# Interface edits in a minibinder against a Saprospirales DUF5655 protein

The starting design was a helical minibinder of 94 residues that laid its first helix against a DUF5655 domain-containing protein from Saprospirales, possibly represented here by a single domain. All structures and effects described were predicted, with no input from binding measurements.

Target sequence: MCSDRTIDDIFAGKPDNLLLAFDALLTAVMPWEPQTVGAAVHAIVFTNRNAWLVVKPMSKVLDLKFYYDKPLQSPYLHKVGPMYGKKYPHHIRIASEEDLNDDIVDLLRWGFDFGLR

Starting binder: SIQNLYMYAFVAEFQIFRVERIIKKKEKKGKNKKALKSIKKALKVLKKALKILKRIIDEAEENGDDNVDLKKIAKKLQEIIKELKKEAKELKAQ

Binder Met7, Phe10, Val11, Phe14 and Phe17 covered a largely hydrophobic surface formed by the target's helices and strands. Binder Gln15, Arg18, Arg21 and Lys25 met target Asp23 and Asp16. All edits were made in the binder, and each design was built on and compared with the reference, the best design up to that point.

## 1. Positions 3 and 14

The first design had lysine in place of Gln3, which grazed target Pro34, Gln35 and Thr36, and threonine in place of Phe14, which rested on target Phe11, Leu19, Phe22 and Asp23. Predicted affinity stood far below that of the reference, and no reliable binding arrangement emerged. Threonine was probably too small and polar to cover the ring's hydrophobic site, although the lysine may have contributed.

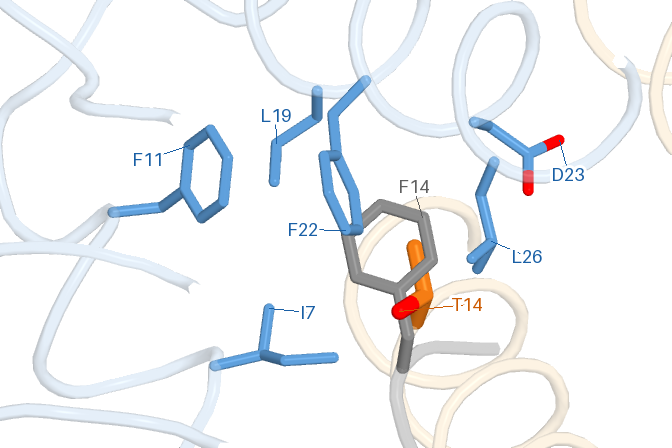
Threonine in place of binder Phe14 near target Phe11, Leu19 and Phe22, with the old side chain gray, the new one orange and target residues blue. Dashes in these pictures mark polar contacts in a single prediction; the discussion ignores those that don't recur across predictions.

## 2. Positions 10, 18 and 25

This design had asparagine in place of Phe10, phenylalanine in place of Arg18 and arginine in place of Lys25. Phe10 had touched target Ile7, Phe22, Val37, Gly38 and Ile44, while Arg18 and Lys25 had formed salt bridges with target Asp23 and Asp16, respectively. Predicted binding was severely impaired, and the binder could not be placed with confidence. A polar amide in the greasy site of Phe10 was a plausible cause.

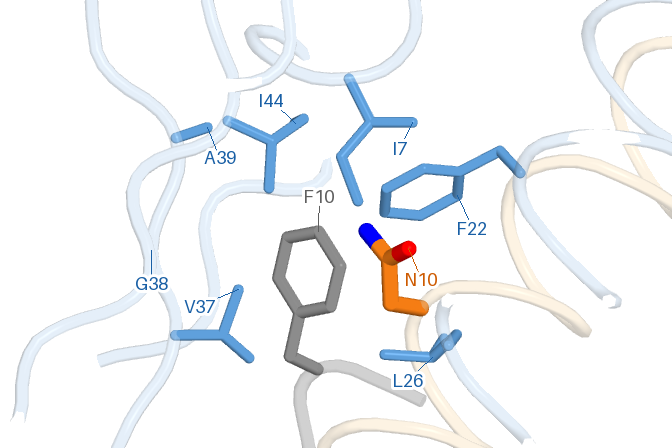
Asparagine in place of binder Phe10, overlaid on the earlier pose, near target Ile7, Phe22, Val37 and Ile44.

## 3. Positions 14, 18 and 25

Asparagine went in place of Phe14, glutamine in place of Arg18 and asparagine in place of Lys25, exchanging a central ring and the partners of target Asp23 and Asp16 for neutral amides. The binder was now expected to bind far less readily. Its position was uncertain, presumably because hydrophobic cover and charge pairing had been removed together.

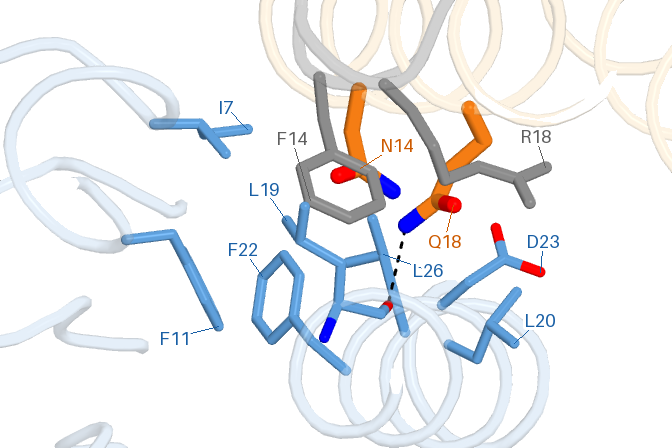
Asparagine in place of binder Phe14 and glutamine in place of Arg18, near target Leu19, Phe22 and Asp23.

## 4. Positions 7, 69 and 73

The edits were serine in place of Met7, which lay against target Met30 and Gln35 through Val37, and leucine in place of both Asp69 and Ile73, away from the interface. According to the prediction, the variant bound about as well as the reference, which was retained.

Ser7 touched target Thr36 and hydrogen-bonded to the backbone of target Val37. That bond, with new contacts from binder Phe10, Ile22 and Lys25, may have offset lost packing around target Leu26 and Met30.

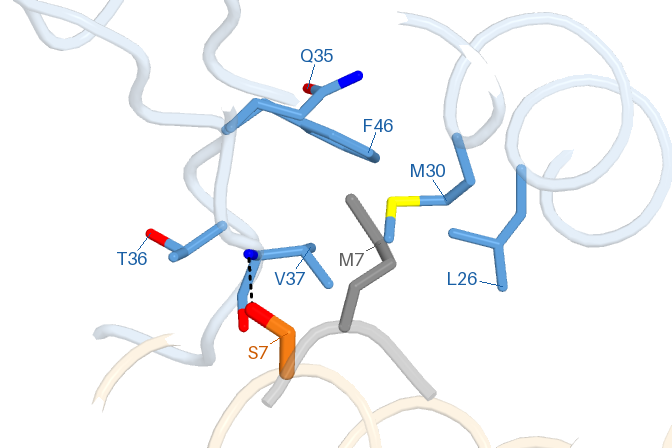
Serine in place of binder Met7, near target Met30, Thr36 and Val37.

## 5. Positions 8 and 21

This design had methionine in place of Tyr8, a neighbor of target Met30, and leucine in place of Arg21. The arginine had paired with target Asp16, touched Leu19 and hydrogen-bonded to the target backbone at Phe11 and Lys14. Computed affinity fell below that of the reference.

Both new side chains made only glancing contact. Leucine offers neither charge nor side-chain hydrogen bonds, which probably cost more than the looser fit at position 8.

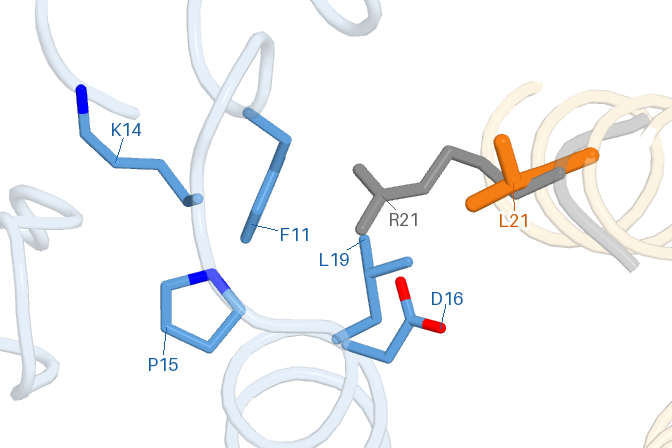
Leucine in place of binder Arg21, near target Phe11, Lys14, Asp16 and Leu19.

## 6. Positions 13, 14 and 21

Phenylalanine went in place of Glu13, which brushed target Asp4 and Ile7, isoleucine in place of the central Phe14, and serine in place of Arg21, a partner of target Asp16. Modelled binding was greatly weakened, with no dependable pose. Branched isoleucine may have been a poor substitute for a flat ring, and serine could not sustain the salt bridge.

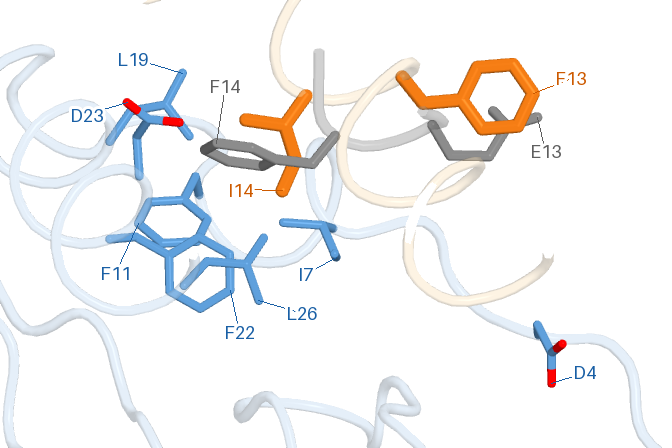
Isoleucine in place of binder Phe14 and phenylalanine in place of Glu13, near target Ile7, Phe11, Leu19 and Phe22.

## 7. Positions 14, 21 and 69

Isoleucine in place of Phe14, over target Leu19 and Phe22, was combined with lysine in place of Arg21, beside target Asp16, and methionine in place of the noncontacting Asp69. The binder was predicted to engage the target far less readily, and again its placement was unresolved. Since position 21 stayed positive, the missing ring was the likeliest cause.

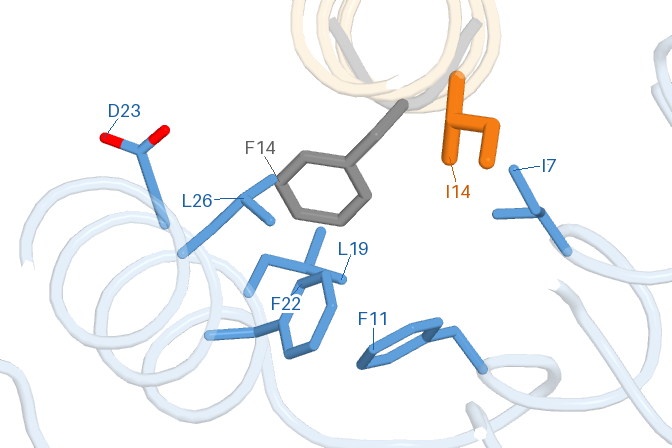
Isoleucine in place of binder Phe14, overlaid on the earlier pose, near target Phe11, Leu19 and Phe22.

## 8. Positions 9 and 25

The design had methionine in place of Ala9, which had no persistent target contact, and alanine in place of Lys25, which paired with target Asp16. The prediction had it binding much like the reference, and neither edit was kept.

Neither new residue held on to the target. The lost salt bridge appeared dispensable, perhaps because binder Arg21 still served the same aspartate.

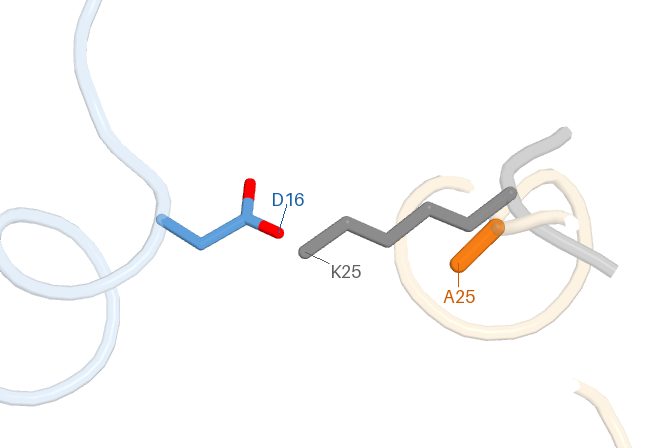
Alanine in place of binder Lys25, near target Asp16.

## 9. Positions 15 and 76

Tyrosine went in place of Gln15, which hydrogen-bonded to target Asp23, and arginine in place of Lys76, outside the interface. Predicted affinity was lower than that of the reference.

Tyr15 kept a hydrogen bond to target Asp23 and also leaned on it, so its own contacts did not explain the decline. The ring may have disturbed its neighbors: binder Arg18 lost target Leu19, and binder Arg21 lost its bond to the backbone of target Phe11.

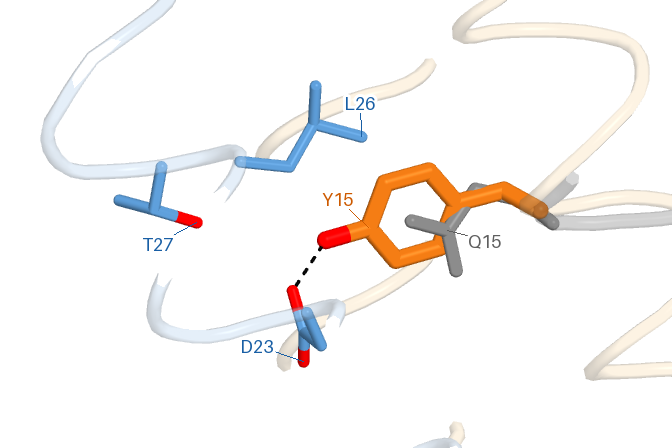
Tyrosine in place of binder Gln15, near target Asp23, Leu26 and Thr27.

## 10. Positions 7, 18 and 49

The edits were phenylalanine in place of Met7, beside target Met30 and Val37, methionine in place of Arg18, which touched target Leu19 and paired with Asp23, and threonine in place of the noncontacting Ala49. Predicted binding improved, and this design became the reference.

Phe7 kept the old contacts and also reached target Leu26 and Phe46. Met18 gave up the salt bridge but lay across target Leu19, Leu20 and Asp23. Binder Gln3 and Asn4 gained hydrogen bonds. Broader hydrophobic coverage was the likely benefit, though no edit was isolated.

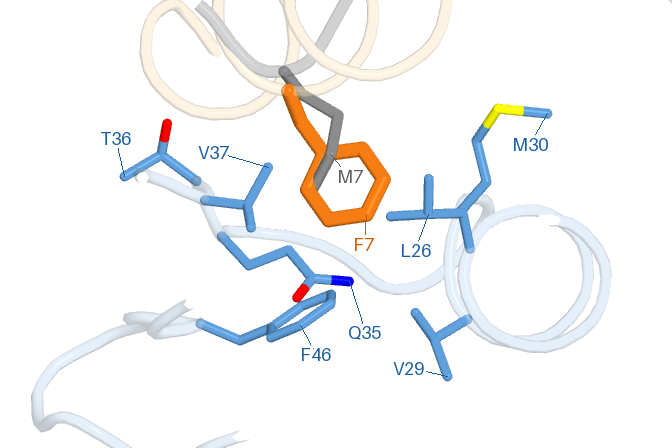
Phenylalanine in place of binder Met7, near target Leu26, Met30, Val37 and Phe46.

## 11. Positions 8, 11 and 13

This design had arginine in place of Tyr8, isoleucine in place of Val11 and glutamine in place of Glu13. Tyr8 and Val11 had shared target Met30, Val11 also touched target Leu26, and Glu13 had no lasting contact. The binder was now expected to bind much less readily.

Arg8 only skimmed target Met30, Ile11 lost target Leu26, and Gln13 made marginal contacts. Binder Gln3 and Asn4 also lost hydrogen bonds. Added charge and bulk around this hydrophobic patch may have unseated the start of the helix.

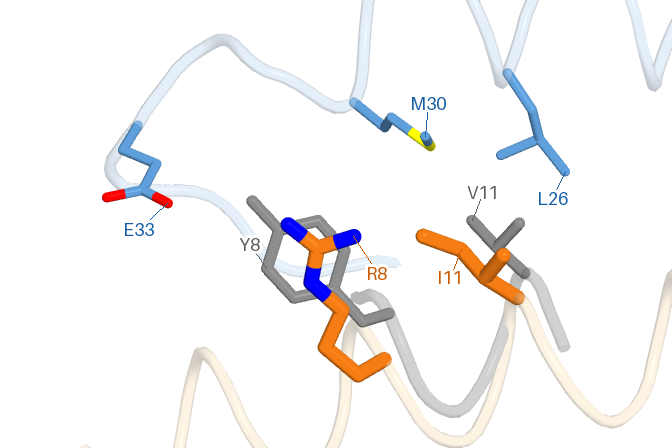
Isoleucine in place of binder Val11 and arginine in place of Tyr8, near target Leu26, Met30 and Glu33.

## 12. Positions 3, 4 and 11

Leucine went in place of Gln3, and methionine in place of both Asn4 and Val11. Gln3 had hydrogen-bonded to target Thr36 and Asn48, Asn4 to the target backbone at Trp32 and Gln35, and Val11 had touched target Leu26 and Met30. According to the prediction, the variant bound worse than the reference.

Met11 kept valine's contacts, but Leu3 merely rested on target Thr36 and Met4 scarcely reached the target. The vanished hydrogen bonds offered one possible explanation.

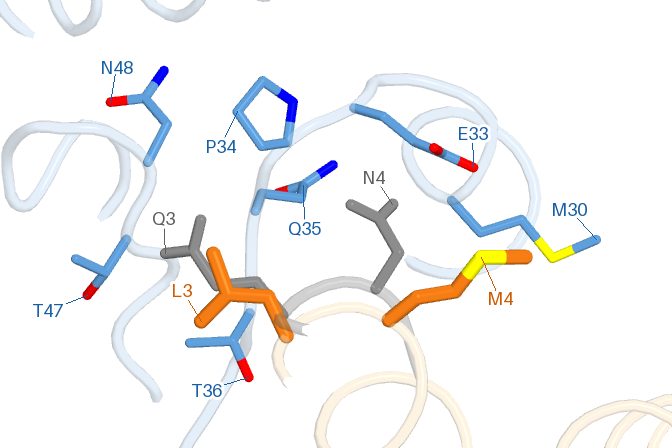
Leucine in place of binder Gln3 and methionine in place of Asn4, near target Glu33, Gln35, Thr36 and Asn48.

## 13. Positions 4 and 7

The design had aspartate in place of Asn4, which bonded to the target backbone around Glu33, and tyrosine in place of Phe7, which reached target Leu26 and Phe46. Computed affinity stood well below that of the reference.

Asp4 lost contact, possibly repelled by target Glu33. Tyr7 hydrogen-bonded to the backbone of target Met30 but no longer touched target Leu26 or Phe46, suggesting that its hydroxyl kept the ring out of that hydrophobic recess.

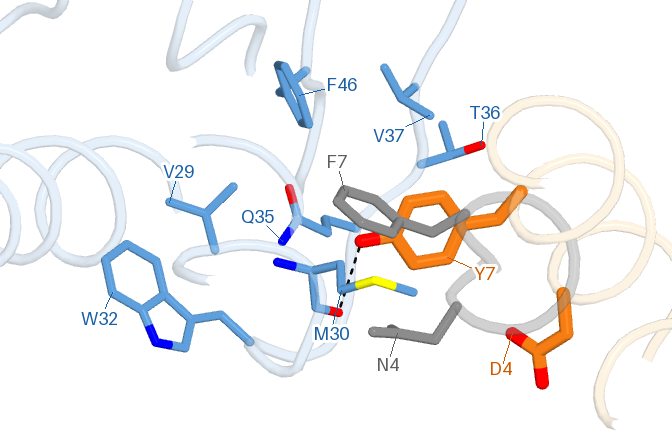
Tyrosine in place of binder Phe7 and aspartate in place of Asn4, near target Met30, Trp32, Val37 and Phe46.

## 14. Positions 15 and 21

Arginine went in place of Gln15, the hydrogen-bond partner of target Asp23, and lysine in place of Arg21, which engaged target Asp16, Leu19 and nearby backbone. Modelled binding was strengthened, and both edits passed into the reference.

Arg15 formed a salt bridge with target Asp23 and a hydrogen bond with Thr27. Lys21 kept target Asp16 and Leu19 but lost the backbone bonds, and binder Gln3 and Asn4 also shed hydrogen bonds. Restoring a charged partner to target Asp23 probably outweighed these losses.

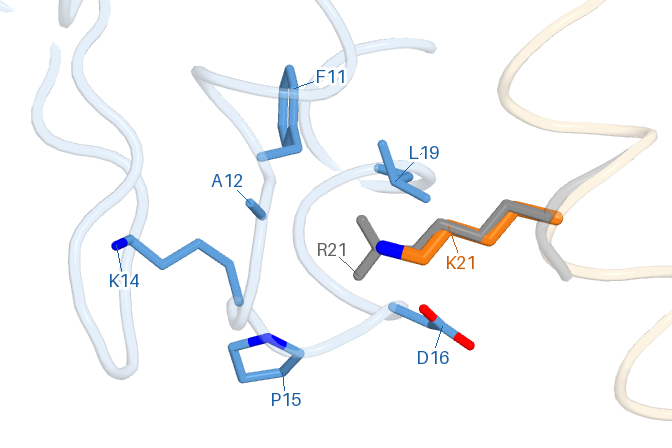
Lysine in place of binder Arg21, near target Lys14, Asp16 and Leu19.

## 15. Positions 25 and 70

The edits were arginine in place of Lys25, which paired with target Asp16, and alanine in place of Leu70, off the interface. The binder was now predicted to bind more readily, and it became the reference.

Arg25 kept the salt bridge and also lay against target Asp16, while binder Lys21 gained a bond to the backbone of target Lys14. Arginine's broad charged group may have steadied this edge, though an indirect effect of Ala70 remained possible.

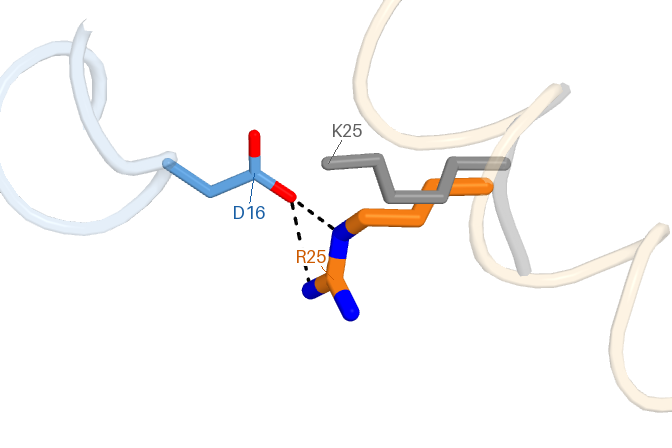
Arginine in place of binder Lys25, near target Asp16.

## 16. Positions 3, 6 and 69

This design had alanine in place of Gln3, lysine in place of Tyr6 and histidine in place of the noncontacting Asp69. Gln3 had rested on target Thr36, which Tyr6 only brushed. The prediction showed essentially no difference in binding, so the reference stood.

Ala3 hydrogen-bonded to target Thr36 through its backbone, which requires no long side chain, and Lys6 stayed peripheral.

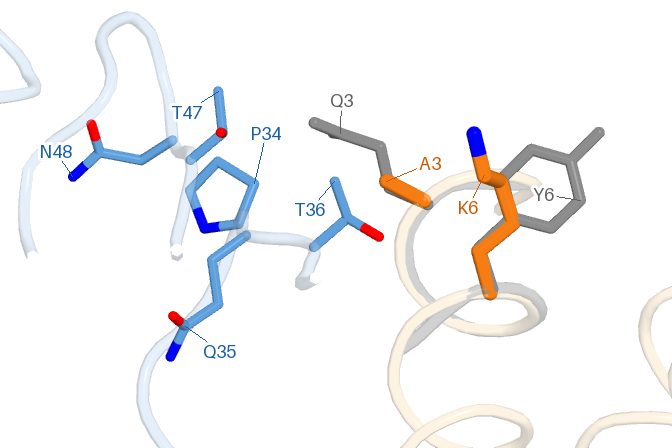
Alanine in place of binder Gln3 and lysine in place of Tyr6, near target Gln35, Thr36 and Asn48.

## 17. Positions 3 and 13

Alanine in place of Gln3, at target Thr36, was paired with lysine in place of Glu13, which grazed target Ile7. Predicted affinity was about level with that of the reference, and the edits were not adopted.

Ala3 repeated its backbone bond, and Lys13 made the same faint contact as glutamate. Position 13 seemed too peripheral for charge reversal to matter.

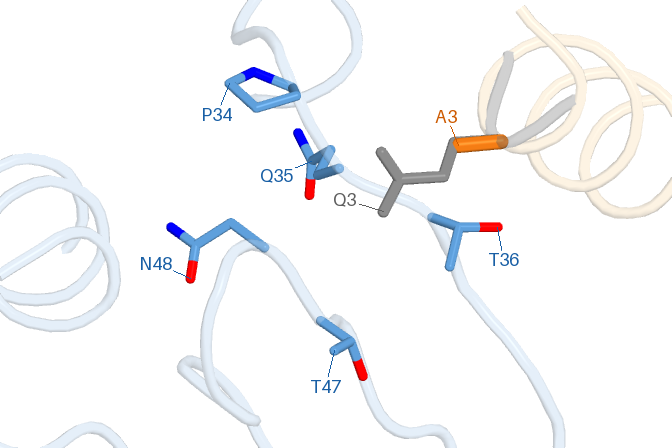
Alanine in place of binder Gln3, near target Gln35, Thr36 and Asn48.

## 18. Positions 3 and 15

Leucine went in place of Gln3, beside target Thr36, and methionine in place of Arg15, the partner of target Asp23 and Thr27. Predicted binding was sharply impaired.

Leu3 kept the contact with target Thr36, whereas Met15 lay against target Asp23 without a salt bridge or hydrogen bond. Binder Lys21 also lost its backbone bond. Covering the aspartate with a nonpolar side chain was the probable cause, although the leucine could not be excluded.

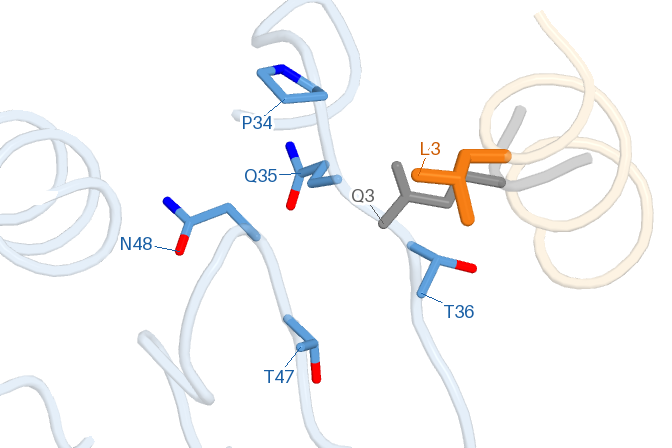
Leucine in place of binder Gln3, near target Gln35, Thr36 and Asn48.

## The final design and what the target favored

Design 15 was the best overall, with a confidently modelled interface and predicted binding far better than that of the start. It carried Phe7, Arg15, Met18, Lys21 and Arg25 at the interface, and Thr49 and Ala70 away from it.

Final binder: SIQNLYFYAFVAEFRIFMVEKIIKRKEKKGKNKKALKSIKKALKVLKKTLKILKRIIDEAEENGDDNVDAKKIAKKLQEIIKELKKEAKELKAQ

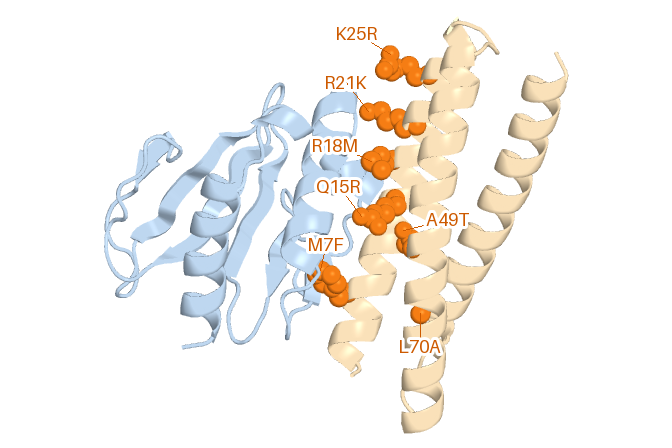
The final complex, with the target pale blue, the binder pale orange and side chains that differ from the start as orange spheres.

The predictions favored a helix with a hydrophobic face and positive charges alongside it. Binder Phe10 and Phe14 covered the target surface around Ile7, Phe11, Leu19 and Phe22, joined by Phe17, which was never edited. Phenylalanine suited binder position 7, reaching target Phe46, although serine had been tolerated in place of methionine. Binder Tyr8 and Val11 covered target Met30, and Met18 spanned target Leu19 and Leu20. The preferred charged partners were arginine at position 15 for target Asp23 and Thr27, and lysine at 21 with arginine at 25 for target Asp16.

The predictions argued against replacing binder Phe10 or Phe14, placing nonpolar residues at 15 or 21, combining Asp4 with Tyr7, or altering Tyr8 and Val11 together. Alanine at 3 and lysine at 6 or 13 were tolerated. Because edits always came in groups, each preference remained an inference.